Client: The target is the bacterial ATP-dependent Clp protease adapter protein ClpS: MTEEKSNQQVQTDVEIKEPSRYNVLFMNDDYTPIDFVQSLLVDIFYHKPDDSEELAKLIHEKGKAIVGTYTYEVAEQKSIESTTMARSAGHPLQVTIEQE

The starting nanobody, numbered sequentially along its chain, is: QVQLVESGGGLVQAGGSLRLSCAVSGRTISTDAVGWFRQAPGKEREFVATILGRSDFTLYADSVKGRFTISRDTAKNMVFLQMNSLKIEDTALYYCAVWVLDYDSDTGGLRLYEYWGQGTQVTVSS

Backbone model:
Amino acid sequence: MTEEKSNQQVQTDVEIKEPSRYNVLFMNDDYTPIDFVQSLLVDIFYHKPDDSEELAKLIHEKGKAIVGTYTYEVAEQKSIESTTMARSAGHPLQVTIEQE
Amino acid sequence: QVQLVESGGGLVQAGGSLRLSCAVSGRTISTDAVGWFRQAPGKEREFVATILGRSDFTLYADSVKGRFTISRDTAKNMVFLQMNSLKIEDTALYYCAVWVLDYDSDTGGLRLYEYWGQGTQVTVSS
Repeated sequence: MTEEKSNQQVQTDVEIKEPSRYNVLFMNDDYTPIDFVQSLLVDIFYHKPDDSEELAKLIHEKGKAIVGTYTYEVAEQKSIESTTMARSAGHPLQVTIEQE
Repeated sequence: QVQLVESGGGLVQAGGSLRLSCAVSGRTISTDAVGWFRQAPGKEREFVATILGRSDFTLYADSVKGRFTISRDTAKNMVFLQMNSLKIEDTALYYCAVWVLDYDSDTGGLRLYEYWGQGTQVTVSS
């Protein structure tokens, strides 16, 4: 997916065609099982199983990782989906969004 | 400060109906994700229903689908759960929740904040 440009004054950006891109991040915690994180990466973010295993390990080892990059609306939707699924399974997984 | 107060719980006979309300203060919830969870004694908290964000897409747990309806009233800043055809298995403490995507000064980005109420008890008798 194509990366978005930096934040700029609204006036000068009226004609910009490409929307800003947003990174969705999963934050590590001591309670959310790694295989649950893998299932979200496959089911919500559409990572292949091998990639999701690697990414879940990265989250655990580094404390956080980018799990996908999208337009604002898609990033928001996937963050809410991830959070509600985690809470339904009893896990405190924290999801954040930052502009690329 | 966002606060959630549930009400409308009580004792009801199996097959009956009950409507739960969640009054939200400190924020207008027109585009926020909102939901209901429940917890029976000795069990983990389980998902009941959610309205996801701006799309108003609704999602229900299989155990309540067709019997429960989640809704919101933006003019009153309230969330509702209409519960019909109640079963003894629906006995639980019911919690309202709101998820807010908002600015996080620590990161300079957006964070998904979550808020929970204290819960309202629903008891279904035979």

Consultant: All structures here are computer models, and every effect on binding is predicted from them rather than measured.

Client: What does L110V do in the binder's CDR3?

Consultant: The mutant ranks level with the starting design, so leucine stays. Both residues rest against the target's I97 and make a backbone-to-backbone hydrogen bond with it. That bond needs no particular side chain, and the shorter valine still supplies a hydrophobic contact.

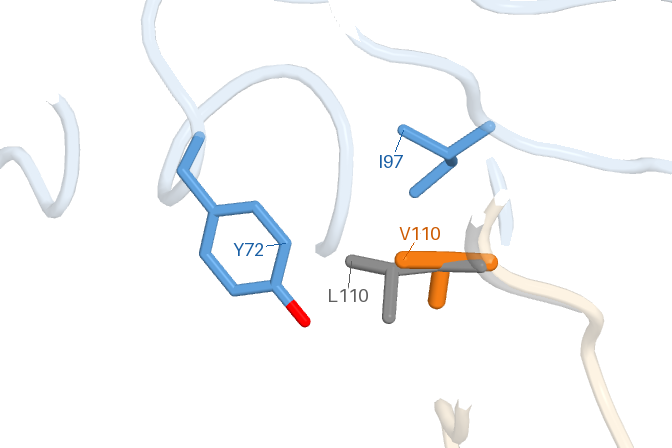
L110V is shown near the target's Y72 and I97, with the old side chain gray, the new one orange and target residues blue. Throughout, dashed lines are the polar contacts of just the one model drawn; some don't hold up in repeat predictions, and the text doesn't count them.

Client: What about G53S+F57H in CDR2?

Consultant: This mutant ranks higher and becomes the best design so far. Glycine had no stable contact with the target, whereas serine's hydroxyl can donate a hydrogen bond, and S53 forms one with E76 on the target's helix. Neither residue at binder position 57 makes steady contact in these models. The new bond is the likely explanation, although the substitutions are not tested separately.

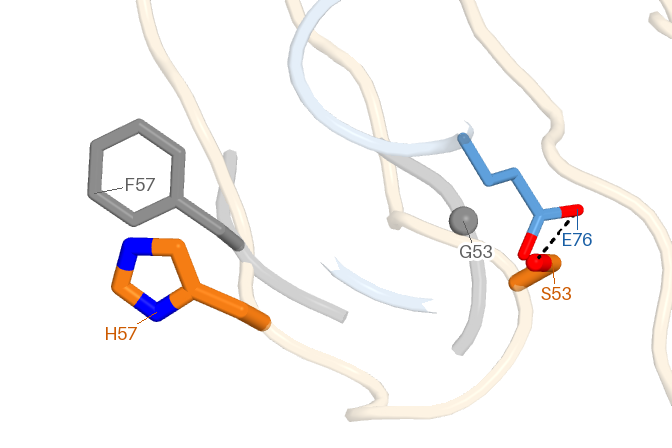
G53S+F57H is shown with the target's E76.

Client: With those carried forward, how does R111K+L112D in CDR3 fare?

Consultant: It scores far below the best design so far, with no reliable bound arrangement. The binder's R111 lay against the target's Q94, and L112 against S79 and I80. Lysine keeps the positive charge, but aspartate puts a charge where leucine covered a partly hydrophobic surface. That seems the harsher change, though either could contribute.

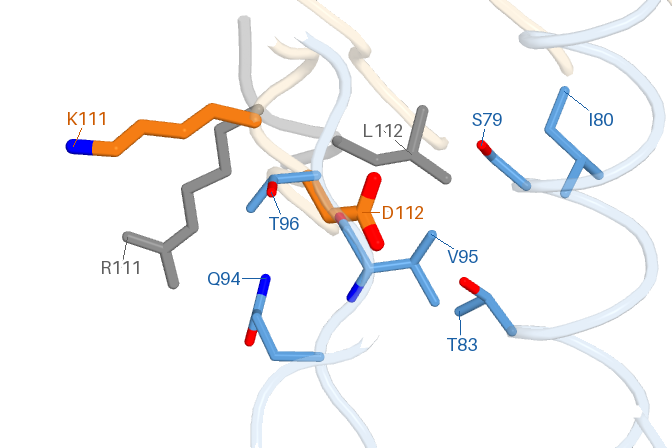
R111K+L112D is laid onto the earlier pose, beside the target's S79, I80, T83, Q94, V95 and T96.

Client: And L52V+W99H, spanning CDR2 and CDR3?

Consultant: The mutant ranks far lower, and its position on the target is uncertain. The binder's L52 touched the target's Q77 and I80, while W99 leaned on T84. Valine has less reach, and histidine is smaller and more polar than tryptophan, so both may leave the helix less well covered.

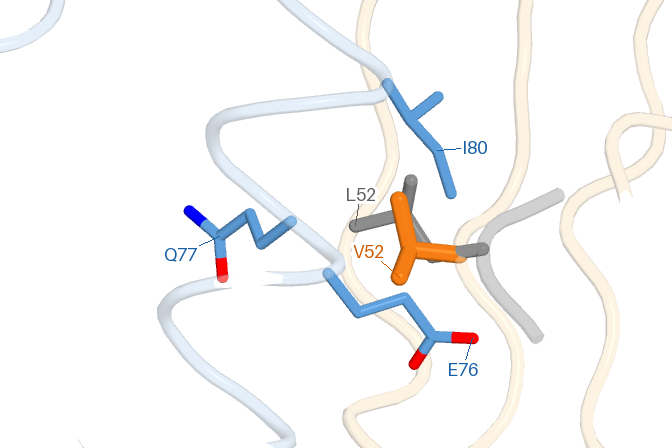
L52V is shown with the target's E76, Q77 and I80.

Client: What happens with L52H+W99D at the same positions?

Consultant: It also falls far below the best design so far. No dependable complex emerges, so there are no new contacts to inspect. Hydrophobic side chains that met the target's Q77, I80 and T84 become polar or charged, and shielding such groups from water is generally costly.

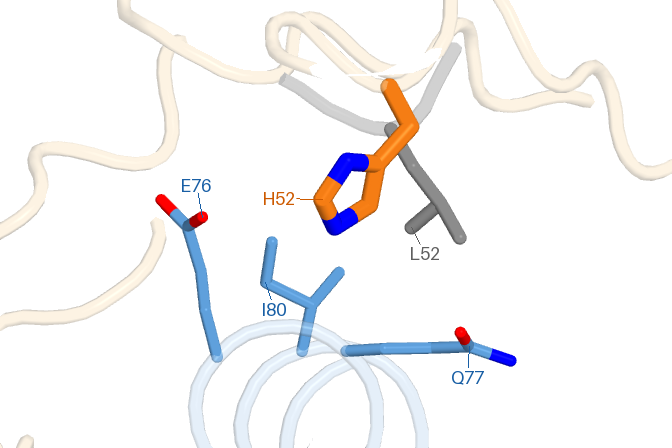
L52H is overlaid on the earlier pose, near the target's E76, Q77 and I80.

Client: How about R54M+L112E, in CDR2 and CDR3?

Consultant: This pair scores much lower and has no convincing placement. The binder's R54 lay along the target's Y72 and E73 and formed a salt bridge with E76, which neutral methionine cannot do. Glutamate at binder position 112 would also bring a charge toward the target's I80. Either change could be responsible.

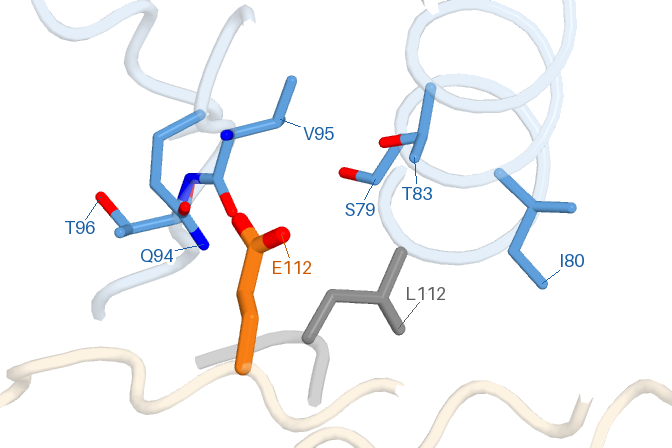
L112E is overlaid on the earlier pose, among the target's S79, I80, T83, Q94, V95 and T96.

Client: What does L110I+L112F do to CDR3?

Consultant: It ranks lower than the best design so far. The binder's I110 keeps the backbone bond to the target's I97 but loses the packing against it. F112 retains the target's S79 and I80 and adds T83, while the binder's W99 gains I80. Extra contacts do not guarantee a better fit: the lost packing or the bulkier ring may outweigh them.

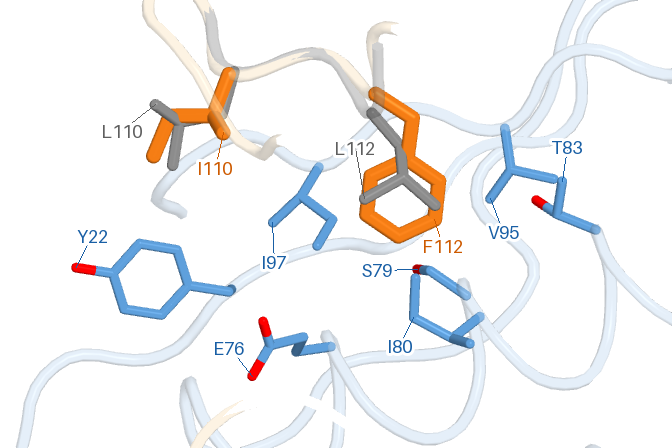
L110I+L112F is shown with the target's Y22, E76, S79, I80, T83, V95 and I97.

Client: And R54S+L110F?

Consultant: That mutant scores below the best design so far. The binder's short S54 only grazes the target's E73 and E76, giving up the salt bridge and the Y72 contact. F110 keeps its backbone bond but no longer nestles against the target's I97. Elsewhere, the binder's F37, F47 and L52 lose contacts with the target's R87, S88 and I80, respectively, which suggests a wider loosening.

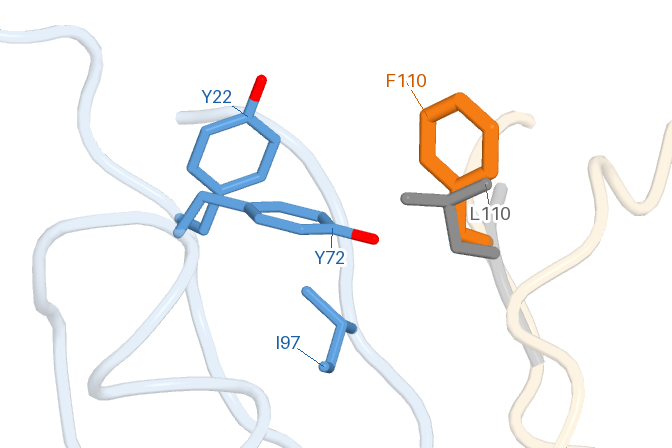
L110F is shown beside the target's Y22, Y72 and I97.

Client: What comes of R54Y+E114A, in CDR2 and CDR3?

Consultant: It ranks far lower, without a trustworthy bound model. The binder's R54 paired with the target's E76, and the binder's E114 with the target's R87. Neither tyrosine nor alanine can form those salt bridges. Losing them together plausibly unsettles the complex, but their separate costs are unknown.

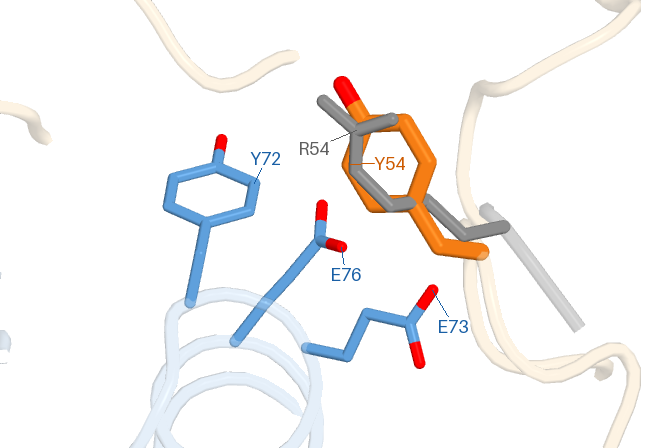
R54Y is shown near the target's Y72, E73 and E76.

Client: What about G109V alone, in CDR3?

Consultant: The mutant ranks lower. Glycine just brushed the target's I97, whereas valine contacts E98, and the binder's neighboring L110 picks up the target's Y22. These contacts do not explain the drop. Glycine permits backbone angles that valine resists, so loop strain is one possibility.

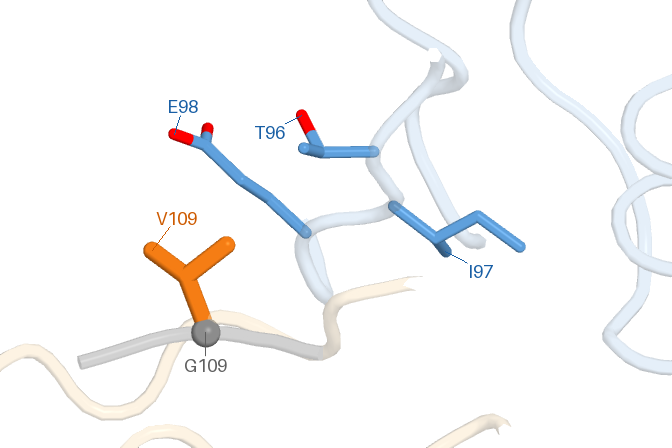
G109V is shown with the target's T96, I97 and E98.

Client: How does W99D do by itself?

Consultant: It scores far below the best design so far and finds no reliable pose. A large ring against the target's T84 becomes a short, charged group, probably a poor match for that uncharged stretch of helix. This substitution alone is enough for a large drop, so the earlier L52H+W99D result says little about histidine at binder position 52.

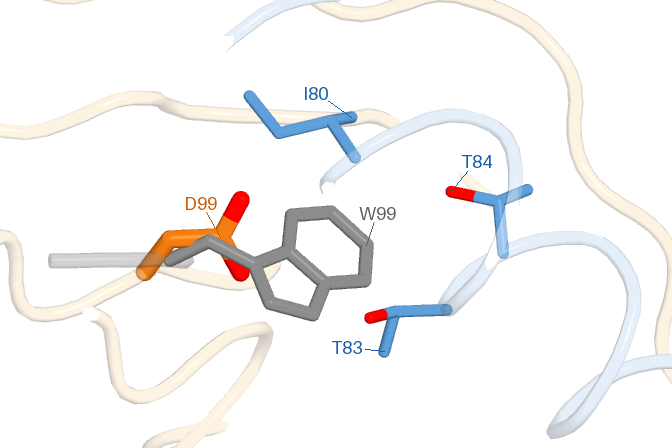
W99D is shown beside the target's I80, T83 and T84.

Client: And L52A+R54G in CDR2?

Consultant: Its rank is far lower, and the models leave its placement unresolved. Alanine has little with which to reach the target's Q77 and I80, and glycine has no side chain to offer Y72, E73 or E76. Together they probably strip away too much of the loop's contact surface.

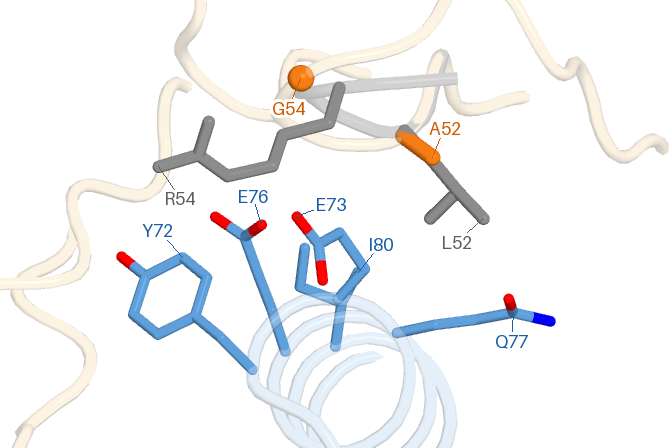
L52A+R54G is laid onto the earlier pose, with the target's Y72, E73, E76, Q77 and I80.

Client: What does L52I do?

Consultant: It scores about the same as the best design so far, so L52 remains. Isoleucine matches leucine in size and hydrophobicity and keeps the contacts with the target's Q77 and I80. The binder's L112 gains the target's T83 while the binder's R54 loses the target's Y72, apparently an even trade.

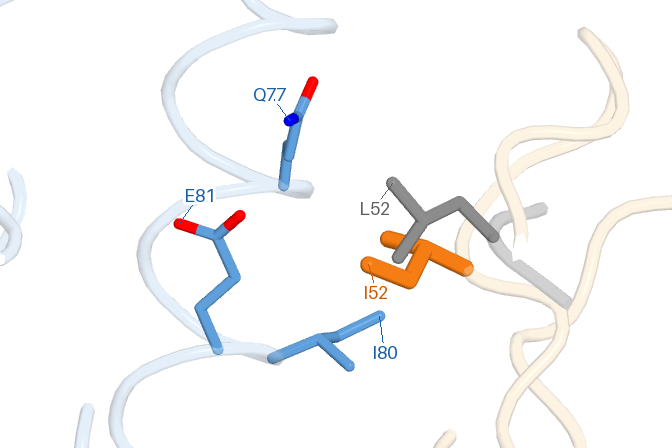
L52I is shown with the target's Q77, I80 and E81.

Client: How does E114D in CDR3 compare?

Consultant: This mutant ranks higher and is now the best design so far. Aspartate keeps the salt bridge to the target's R87 with a shorter side chain, and the binder shifts. Its L52 reaches the target's E73, its S53 adds a backbone hydrogen bond to E76, and its R45 replaces F47 in bonding to S88. The binder's A33 and F37 lose the target's I80 and R87, respectively. The gain may come from this resettling as a whole.

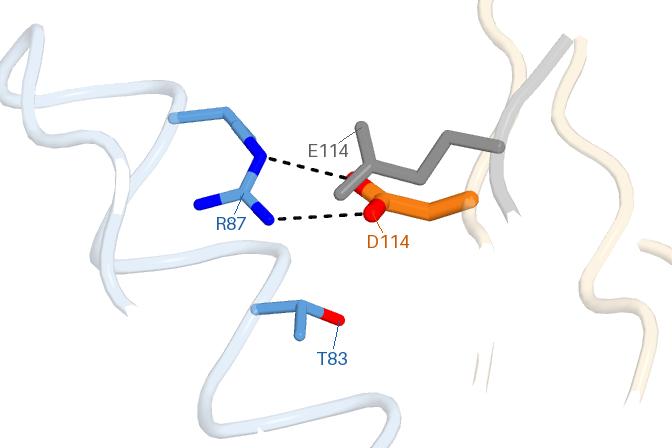
E114D is shown with the target's T83 and R87.

Client: With D114 kept, what about W99F?

Consultant: It scores far above the best design so far and takes its place. In the shifted pose, tryptophan touched the target's I80 and hydrogen-bonded to T83. Phenylalanine gives up that bond but stays against I80. The binder's F47 gains the target's Q77, and its L101 gains E76 and I97. A smaller ring that is still hydrophobic seems to let the surrounding residues sit closer.

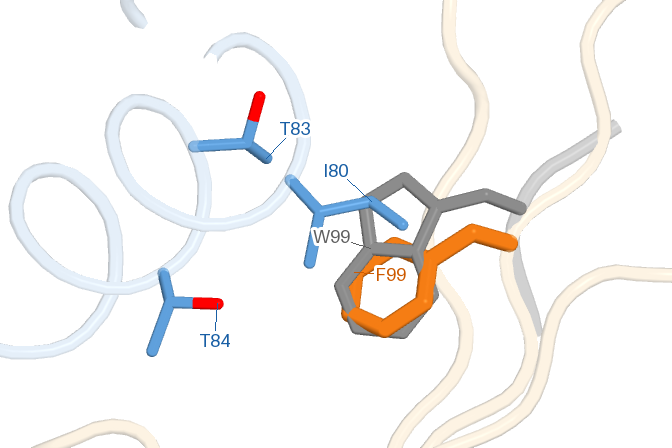
W99F is shown beside the target's I80, T83 and T84.

Client: On that background, what does L112I do?

Consultant: The mutant ranks lower. Both residues make a backbone-to-backbone hydrogen bond with the target's V95, but leucine covered S79, I80 and T83, and isoleucine keeps only S79. The binder's L110 gains packing on the target's I97, while its F37, F47 and S55 lose the target's I80, Q77 and E73, respectively. Branching nearer the backbone appears to fit this spot less well.

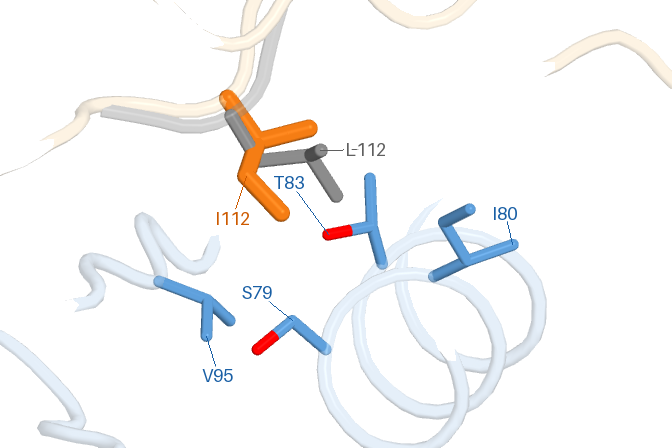
L112I is shown with the target's S79, I80, T83 and V95.

Client: And L52V+S53E in CDR2?

Consultant: It scores far below the best design so far. The binder's L52 spanned the target's E73, E76 and Q77, whereas valine only skims Q77. The binder's S53 hydrogen-bonded to the target's E76, but glutamate makes no stable contact and may be repelled by it. The pose shifts, bringing the binder's D32 near that same negative charge. Some contacts form, including the binder's A33 with the target's I80, but the framework's F37, R45 and F47 give up packing on the helix.

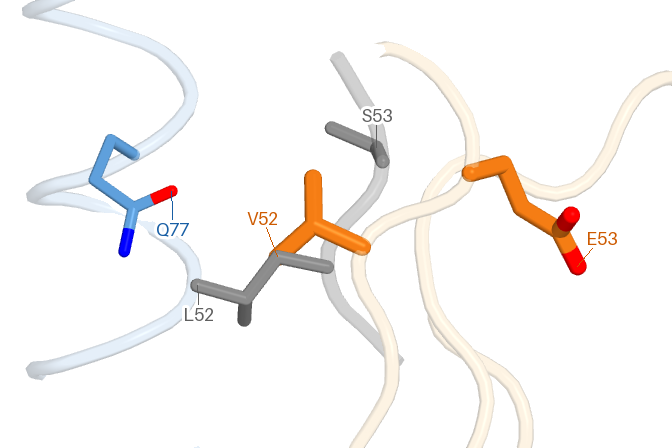
L52V+S53E is shown near the target's Q77, with the old binder laid onto the new pose.

Client: Which design is best overall?

Consultant: The one carrying G53S+F57H+W99F+E114D, which ranks far higher than the start and has a confidently predicted interface: QVQLVESGGGLVQAGGSLRLSCAVSGRTISTDAVGWFRQAPGKEREFVATILSRSDHTLYADSVKGRFTISRDTAKNMVFLQMNSLKIEDTALYYCAVFVLDYDSDTGGLRLYDYWGQGTQVTVSS

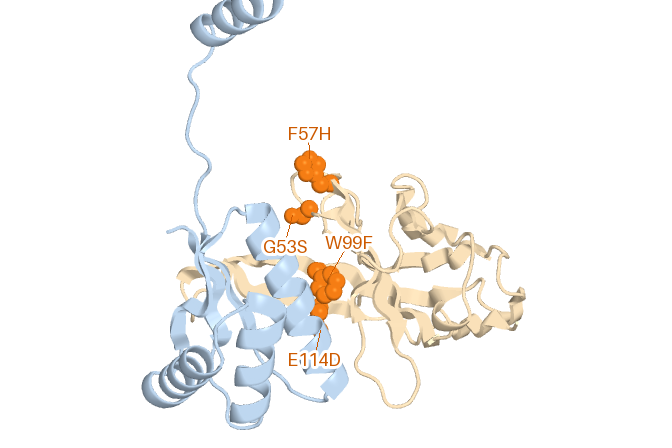
The final complex shows the target in pale blue, the binder in pale orange and the side chains that differ from the start as orange spheres.

Client: What does this target want from a binder?

Consultant: The predictions favor well-fitted hydrophobic side chains around the target's I80: phenylalanine at binder position 99, leucine at 112 and the framework's F37. Binder position 52 suits leucine or, in the earlier pose, isoleucine.

Toward the acidic end of the helix, they favor hydrogen-bond donors, with the binder's S53 meeting the target's E76, and its S55 and H57 meeting E73. The binder's R54 rests on the target's Y72, although its earlier salt bridge is absent from the final model. At the other end, the target's R87 suits an acidic partner at binder position 114, preferably aspartate.

Along the target's strand, binder positions 110 and 112 make backbone bonds to I97 and V95. The models favor leucine or valine at 110, with glycine before it.

They disfavor aspartate at binder position 99, isoleucine at 112 and valine at 109. With less certainty, since these come only in pairs, they also argue against acids at binder positions 53 and 112, shortening L52 and replacing R54.